User: What surface does this minibinder cover on its target, the outer membrane lipoprotein BamD-like domain-containing protein from Flavobacteriia?

Target: MRIHWTWALSLPLWIACQNPEAEAEALIEAMQSDTSDLADATMQDTSGWRETYAVFEAAAESVESDSLWARYRLIAGDVQSQVPGGALFAIQTYLEVADSLRQRKEGALALFSVAVTFDEKLGDRSRAVQALSMLMDRYPGTQMAETARSYRDVLLFENDESLLDKIHSWQTNEEPQEP

Starting binder: MSEREEEKLRRIVRRLRDLAVNGVDSVEELERAFSSLLAEEADSLEEFRALFRAKREFYRKLRAYVEAKSYFMSLMARFLYGEDPPDDEFFSPP

Modelled complex:
Amino acid sequence: MRIHWTWALSLPLWIACQNPEAEAEALIEAMQSDTSDLADATMQDTSGWRETYAVFEAAAESVESDSLWARYRLIAGDVQSQVPGGALFAIQTYLEVADSLRQRKEGALALFSVAVTFDEKLGDRSRAVQALSMLMDRYPGTQMAETARSYRDVLLFENDESLLDKIHSWQTNEEPQEP
Amino acid sequence: MSEREEEKLRRIVRRLRDLAVNGVDSVEELERAFSSLLAEEADSLEEFRALFRAKREFYRKLRAYVEAKSYFMSLMARFLYGEDPPDDEFFSPP
Repeated sequence: MRIHWTWALSLPLWIACQNPEAEAEALIEAMQSDTSDLADATMQDTSGWRETYAVFEAAAESVESDSLWARYRLIAGDVQSQVPGGALFAIQTYLEVADSLRQRKEGALALFSVAVTFDEKLGDRSRAVQALSMLMDRYPGTQMAETARSYRDVLLFENDESLLDKIHSWQTNEEPQEP
Repeated sequence: MSEREEEKLRRIVRRLRDLAVNGVDSVEELERAFSSLLAEEADSLEEFRALFRAKREFYRKLRAYVEAKSYFMSLMARFLYGEDPPDDEFFSPP
């Protein structure tokens, strides 16, 4: 019997108007626990993802902590990215975090999420490269920037001509130019 | 080299890139898939040797990609659904 799931979703939405942070935390626990069937069912149902997104959007509006705001907004973006046609909305959400929190780690995480969404959801490697370059510019000399550089280098390696030239060179018995 | 040989090499490069970007979840799995793919595509010992040397350089770049993806996914999962990672993990030099 699944009437408990329907009532739970309705009740949290009403409670979210009065206590949205508590509802968001309950959803996070449900997503991580043995009740992960609830989270899976919510994500597969088109109306369920809108309700889930609204919970996290309301929770973000209710908190004063930049870290909590970013956490709830990034989860909301993750929900958007999993829905057909939701990738561009997710990118807008991530960019709002990235631009609002340029001095914080959450801004770097948001930029990385923009790049992944362009690359994996939209197949737009050019814009993914731009997002990774922006991350490197904003956070120079950091582990996040090095991670972004490694990812960007693979996307730029789309030019198969340079590898093909190296293979041709090795087939003629020329040695590589490396020490 | 002939147009057919060049088309074969382009196909091999594309398959190697697709495998590294989309096909595996760990560095160890990538190594096994790489070796299997090279064995399938090499028709002669000379081709195998050339592709094996190319594998080393290509593998280094693909390994860096897989490690970066794994690192990001771990940090994101911890931030969203676990304990907030300390700022030092993000801002320390590599």

Model: It covers a long, mostly helical face. The binder's third helix runs from the target's Trp170, past Tyr151 and Phe112, to Leu74 and Ile75. Its first helix lies against the target's Leu164 and Ile167, while its tail reaches the target's Lys105 and Gln143. Every structure and binding outcome here is predicted, with nothing measured.

User: Each variant edits the template, the best binder so far. What happens with p.Tyr81Phe and p.Pro85Tyr?

Model: Tyr81, in the third helix, rests on the target's Met31, Gln32 and Ile75, while Pro85, in the following loop, grazes target Lys105. The pair gives a predicted loss. No reliable pose emerges, so neither the missing hydroxyl nor the bulkier loop can be singled out.

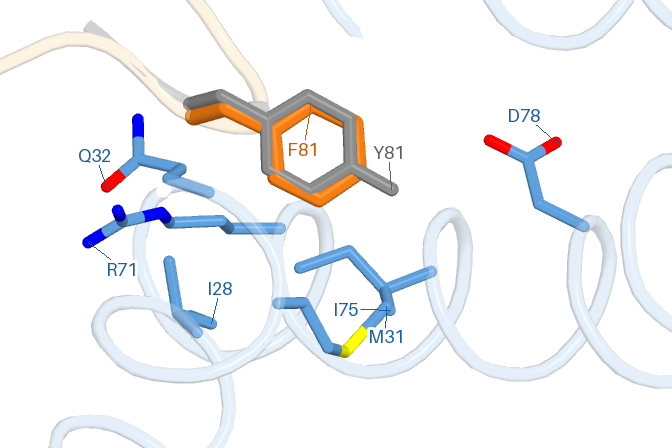
The p.Tyr81Phe edit near target Met31, Gln32, Ile75 and Asp78, with the old side chain gray, the new one orange and target residues blue. Only one of the repeated predictions is pictured each time, with dashes for its possible hydrogen bonds; only those that persist from model to model count as bonds in the text.

User: What about p.Tyr65Arg?

Model: Tyr65, midway along the third helix, lies against the target's Tyr151 and Val154. Computed binding stays about level, and the template stands. The pose is uncertain, so this is weak evidence that arginine can replace the ring.

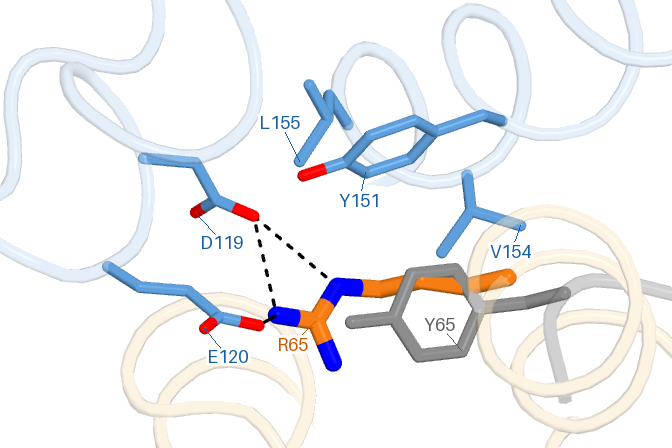
The p.Tyr65Arg edit beside target Asp119, Glu120, Tyr151 and Val154.

User: And p.Arg10Leu, p.Arg53Met and p.Phe90Gln together?

Model: In the first helix, Arg10 touches target Leu164; in the third, Arg53 hydrogen-bonds to the backbone of target Trp170. Phe90, in the short fourth helix, contacts the target's Lys105, Leu109 and Met144. Computed binding goes down. Without a dependable pose, the cause remains open.

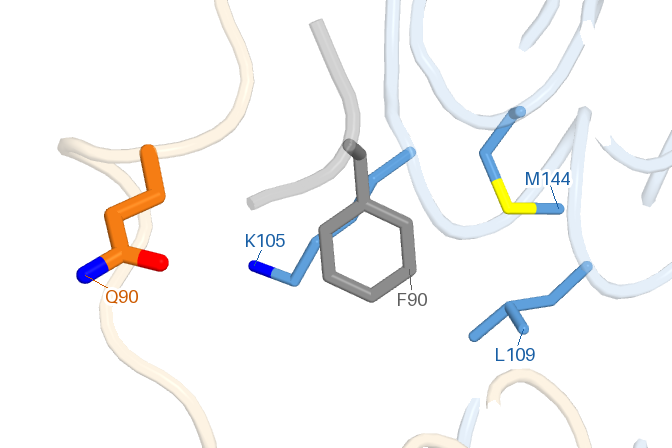
The p.Phe90Gln edit laid onto the earlier pose, with target Lys105, Leu109 and Met144.

User: What does p.Ser92Gly do?

Model: Ser92, in the tail, makes a backbone-to-backbone hydrogen bond with target Gln143. This variant brings a predicted gain and becomes the template. Glycine keeps the bond, and binder Phe91 picks up target Ala108, although binder Leu9 leaves target Leu164. A more flexible backbone may help the tail settle.

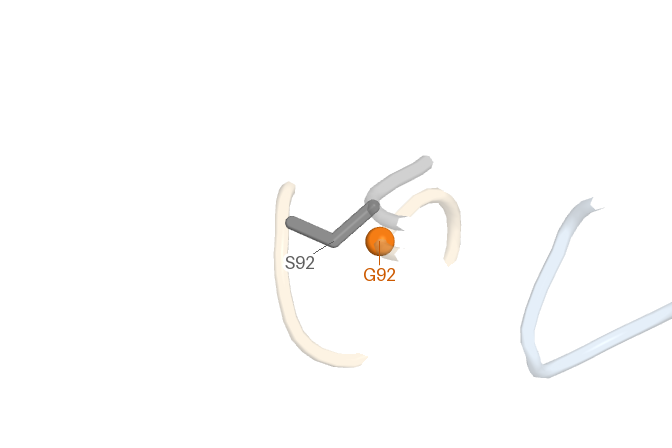
The p.Ser92Gly edit, with no target residue close enough to be drawn.

User: How does p.Ala54Ser fare?

Model: Ala54, in the third helix, sits against the target's Ile167 and Trp170. Computed binding hardly moves, so the edit is left behind. Serine only brushes Trp170, but binder Arg17 gains a salt bridge to target Glu158, which may offset the poorer packing.

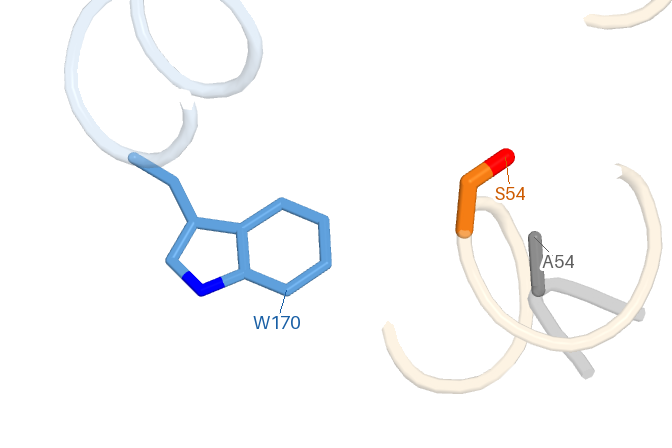
The p.Ala54Ser edit near target Trp170, with the old binder laid onto the new pose.

User: What of p.Leu19Ala with p.Met73Tyr?

Model: Neither Leu19 in the first helix nor Met73 in the third has a lasting target contact. Computed binding goes up, and both edits enter the template. Tyr73 hydrogen-bonds to target Glu120, while Ala19 still has no steady partner. A hydroxyl reaching a carboxylate is a plausible reason, though neither edit is tested alone.

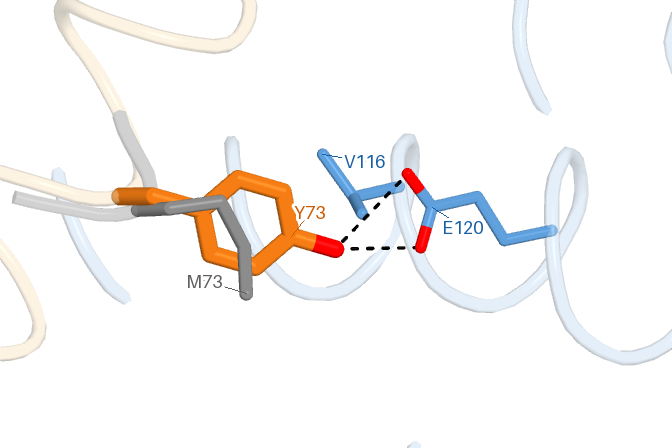
The p.Met73Tyr edit with target Val116 and Glu120.

User: Next door, what about p.Phe72Met?

Model: Phe72 nestles among the target's Leu109, Phe112, Ser113 and Val116. The result is a large predicted loss. Methionine keeps only Phe112 of those, turning toward target Met144 and Thr147. A broad, rigid ring probably fills this mostly nonpolar patch better than a flexible chain.

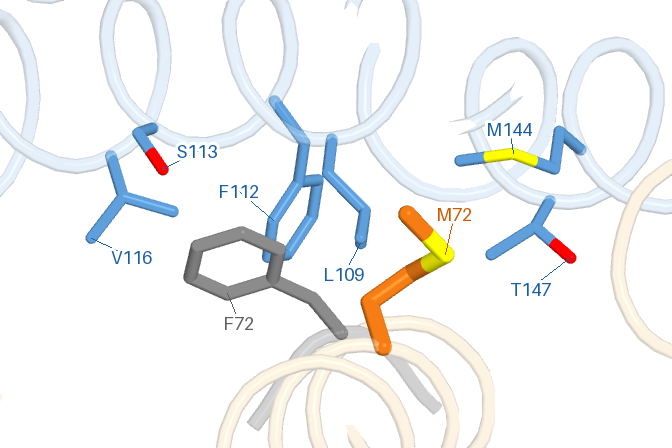
The p.Phe72Met edit among target Leu109, Phe112, Ser113, Val116, Met144 and Thr147.

User: And p.Lys61Gln with p.Pro85Gly?

Model: Lys61, in the third helix, touches target Val154, and Pro85 now has a backbone hydrogen bond to target Lys105. Together they lower computed binding. Gln61 meets target Phe157, Gly85 has no stable contact, and binder Asp84 loses its salt bridge to Lys105. Removing proline may loosen the loop, but either edit could be responsible.

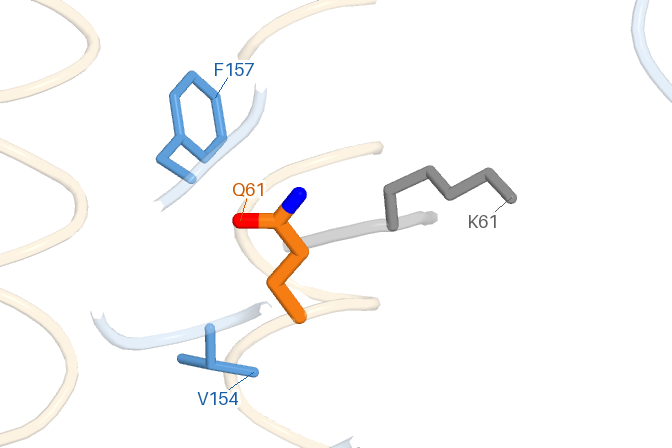
The p.Lys61Gln edit near target Val154 and Phe157, with the old binder laid onto the new pose.

User: What comes of p.Glu6Arg, p.Phe34Gln and p.Phe90Val?

Model: Glu6, in the first helix, just grazes target His168, and Phe34, in the second, has no regular partner. Phe90 rests on the target's Lys105, Leu109 and Met144. A large predicted gain carries all three edits into the template.

Arg6 forms salt bridges with the target's Glu161 and Asp165 and leans on Leu164. Gln34 stays off the interface, while Val90 gives up Leu109 but keeps the other contacts, including a backbone bond to Met144. Placing a positive charge beside two acids is the likeliest explanation, although the credit cannot be divided.

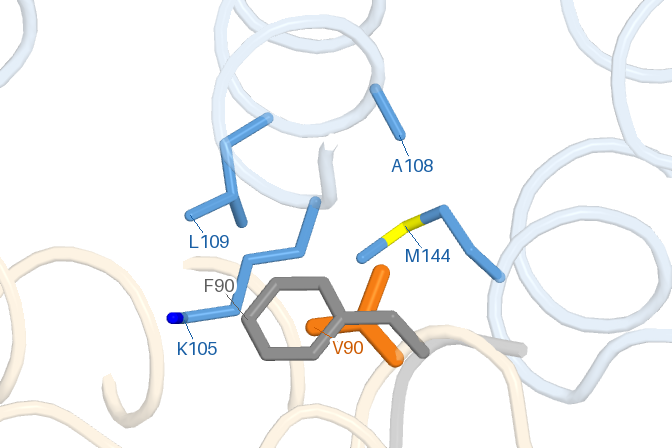
The p.Phe90Val edit with target Lys105, Ala108, Leu109 and Met144.

User: How about p.Glu57Arg with p.Tyr65Phe?

Model: Along the third helix, Glu57 lies on target Trp170, and Tyr65 on target Tyr151 and Val154. Computed binding goes down sharply. No trustworthy pose is available to show whether the charge reversal or the lost hydroxyl matters more.

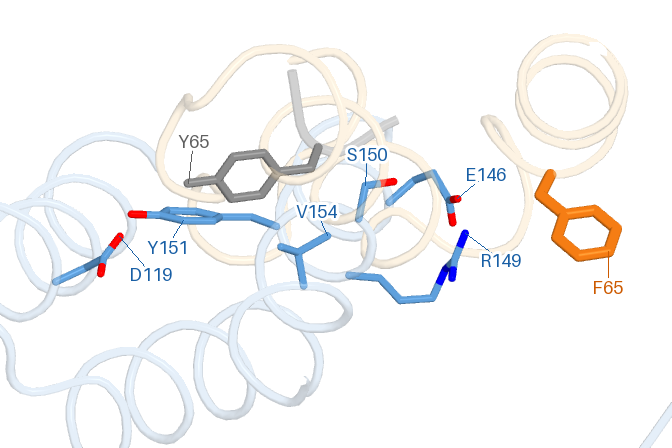
The p.Tyr65Phe edit laid onto the earlier pose, near target Asp119, Tyr151 and Val154.

User: And p.Arg17Met with p.Glu57Ile?

Model: Arg17, in the first helix, sits near a like charge, target Arg125, while Glu57 touches target Trp170. The predicted loss is large. Met17 reaches the target's Val154 and Phe157, Ile57 moves to target Leu163, and binder Lys61 loses its salt bridge to target Asp153. Both variants replacing Glu57 fare badly, hinting that it matters, though each carries another edit.

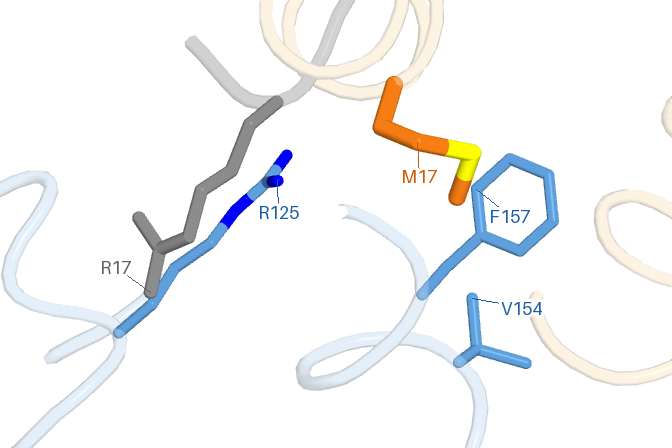
The p.Arg17Met edit near target Arg125, Val154 and Phe157, with the old binder laid onto the new pose.

User: What does p.Lys69Asn do alone?

Model: Lys69, in the third helix, forms a salt bridge with target Glu120 and lies against target Tyr151. Computed binding drops steeply. Asparagine holds neither partner, the pose shifts, and the binder's first helix loses contacts with target Leu163 and Leu164. Lysine's reach and charge probably help position the whole binder.

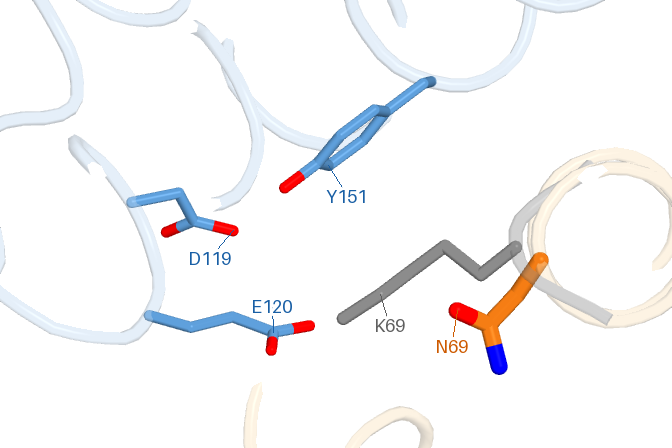
The p.Lys69Asn edit with target Asp119, Glu120 and Tyr151.

User: And p.Met76Val?

Model: Met76, farther along that helix, presses on target Leu109. This edit causes a large predicted loss. Valine only skims the target's Leu109 and Ser113, and binder Leu75 also loses Leu109. The branched side chain seems too short, and it is generally less suited to a helix.

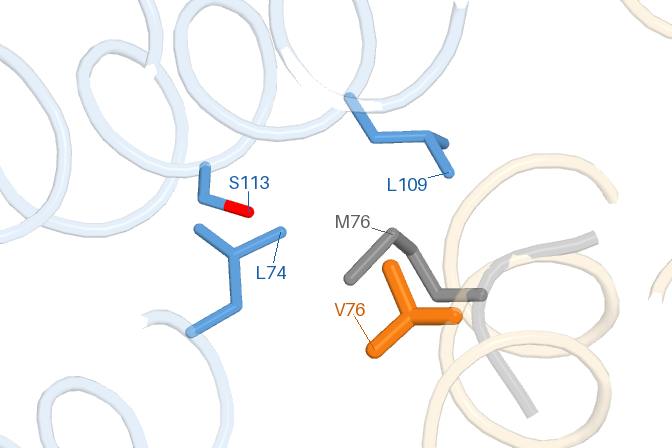
The p.Met76Val edit with target Leu74, Leu109 and Ser113.

User: What about p.Tyr65Phe, p.Tyr71Arg and p.Leu80Val?

Model: All lie in the third helix. Tyr65 touches the target's Tyr151 and Val154, Tyr71 its Gln143 and Thr147, and Leu80 its Leu74 and Ile75, with a backbone bond to target Arg71. Computed binding falls a long way. Phe65 keeps its partners, the binder's new Arg71 makes only glancing contact, and Val80 loses Leu74. Thinner packing may explain it, but p.Tyr65Phe, present in two large predicted losses, is also suspect.

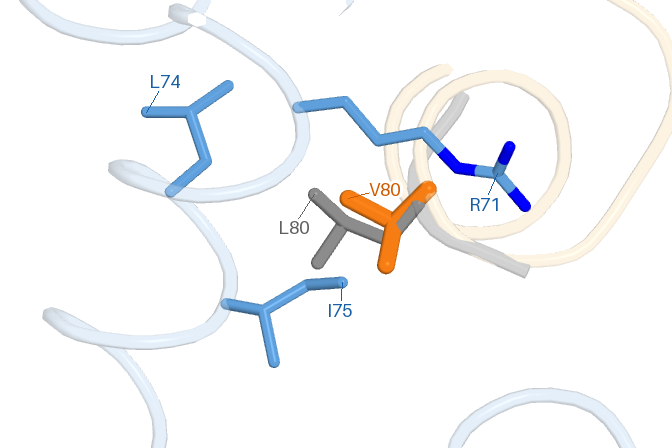
The p.Leu80Val edit with target Arg71, Leu74 and Ile75.

User: How does p.Ala64Val turn out?

Model: Ala64, also in the third helix, has only slight contact with target Ser150. Computed binding goes down. Valine contacts the target's Ser150 and Val154, yet the binder's first helix loses contacts with target Leu163 and Leu164. Added bulk here may pry the binder away elsewhere.

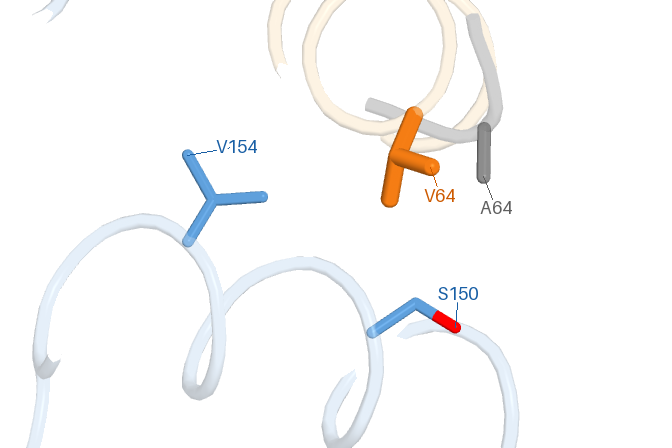
The p.Ala64Val edit with target Ser150 and Val154.

User: And p.Arg17Phe?

Model: Arg17 lies near the similarly charged target Arg125. Computed binding is essentially unchanged, and the template keeps arginine. Phenylalanine removes that charge pairing and touches the target's Val154 and Phe157, so the contacts do not explain the flat result. Met17 had the same partners, which casts more suspicion on p.Glu57Ile in that earlier pair.

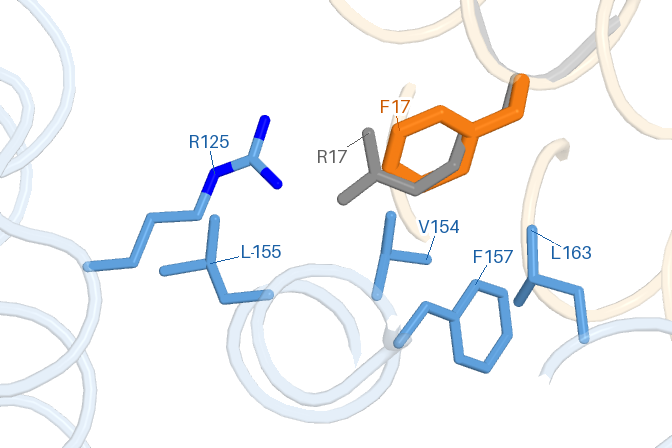
The p.Arg17Phe edit with target Arg125, Val154 and Phe157.

User: What happens with p.Asp87Trp and p.Pro93Arg?

Model: Asp87, in the fourth helix, forms a salt bridge with target Lys105, and Pro93, in the tail, brushes target Gly141 and Gln143. They produce a large predicted loss. Trp87 rests on Lys105 without pairing its charge, binder Asp84 loses its own bridge there, and Arg93 finds no steady partner. Losing both bridges is a likely cause, though the proline edit may contribute.

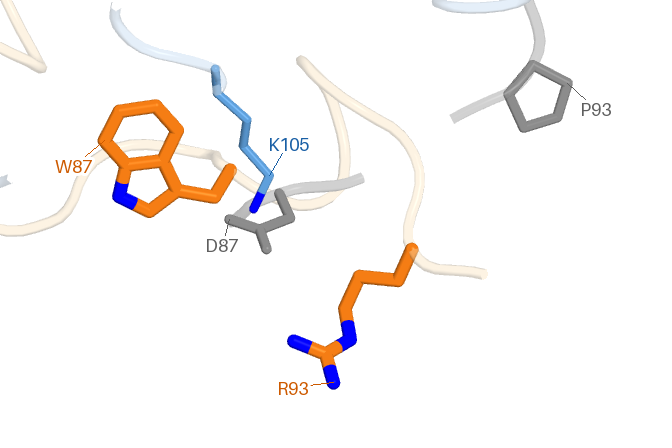
The p.Asp87Trp and p.Pro93Arg variant near target Lys105, with the old binder laid onto the new pose.

User: Which design comes out best overall?

Model: The template carrying p.Glu6Arg, p.Leu19Ala, p.Phe34Gln, p.Met73Tyr, p.Phe90Val and p.Ser92Gly shows a large predicted gain over the start, with a confidently modelled interface.

Final binder: MSEREREKLRRIVRRLRDAAVNGVDSVEELERAQSSLLAEEADSLEEFRALFRAKREFYRKLRAYVEAKSYFYSLMARFLYGEDPPDDEVFGPP

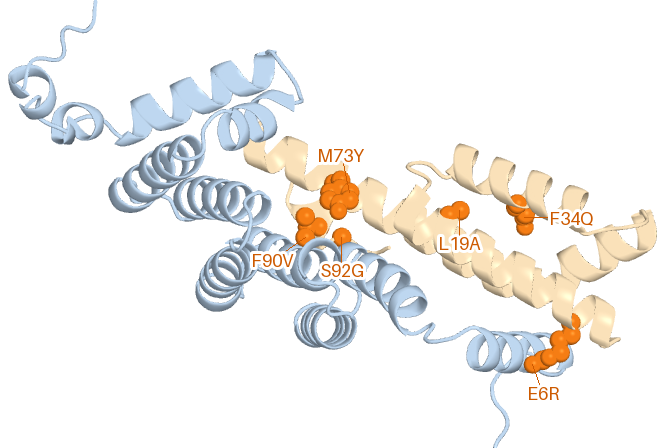
The final complex, with the target pale blue, the binder pale orange and side chains differing from the start as orange spheres.

User: So what does this target want from a binder?

Model: The predictions favor a long helix with substantial nonpolar side chains and well-placed charges. Single edits support an aromatic ring at binder position 72 against target Phe112 and Val116, a long nonpolar chain at 76 against target Leu109, and a long positive one at 69 beside target Glu120. They also favor small alanine at 64 and glycine at 92.

Combined edits suggest, less firmly, arginine at binder position 6 for target Glu161 and Asp165, tyrosine at 73 for target Glu120, and an acid at 87 for target Lys105. They also lean toward keeping the binder's Glu57, Tyr71, Leu80 and Pro85. Binder Phe58, Phe79 and Phe91 make broad modelled contacts but remain untested.

The changes to avoid, on these predictions, are shortening the central anchors, breaking the salt bridges to target Glu120 and Lys105, and adding bulk at binder position 64. Extra contacts alone, as at binder position 17, need not raise computed binding.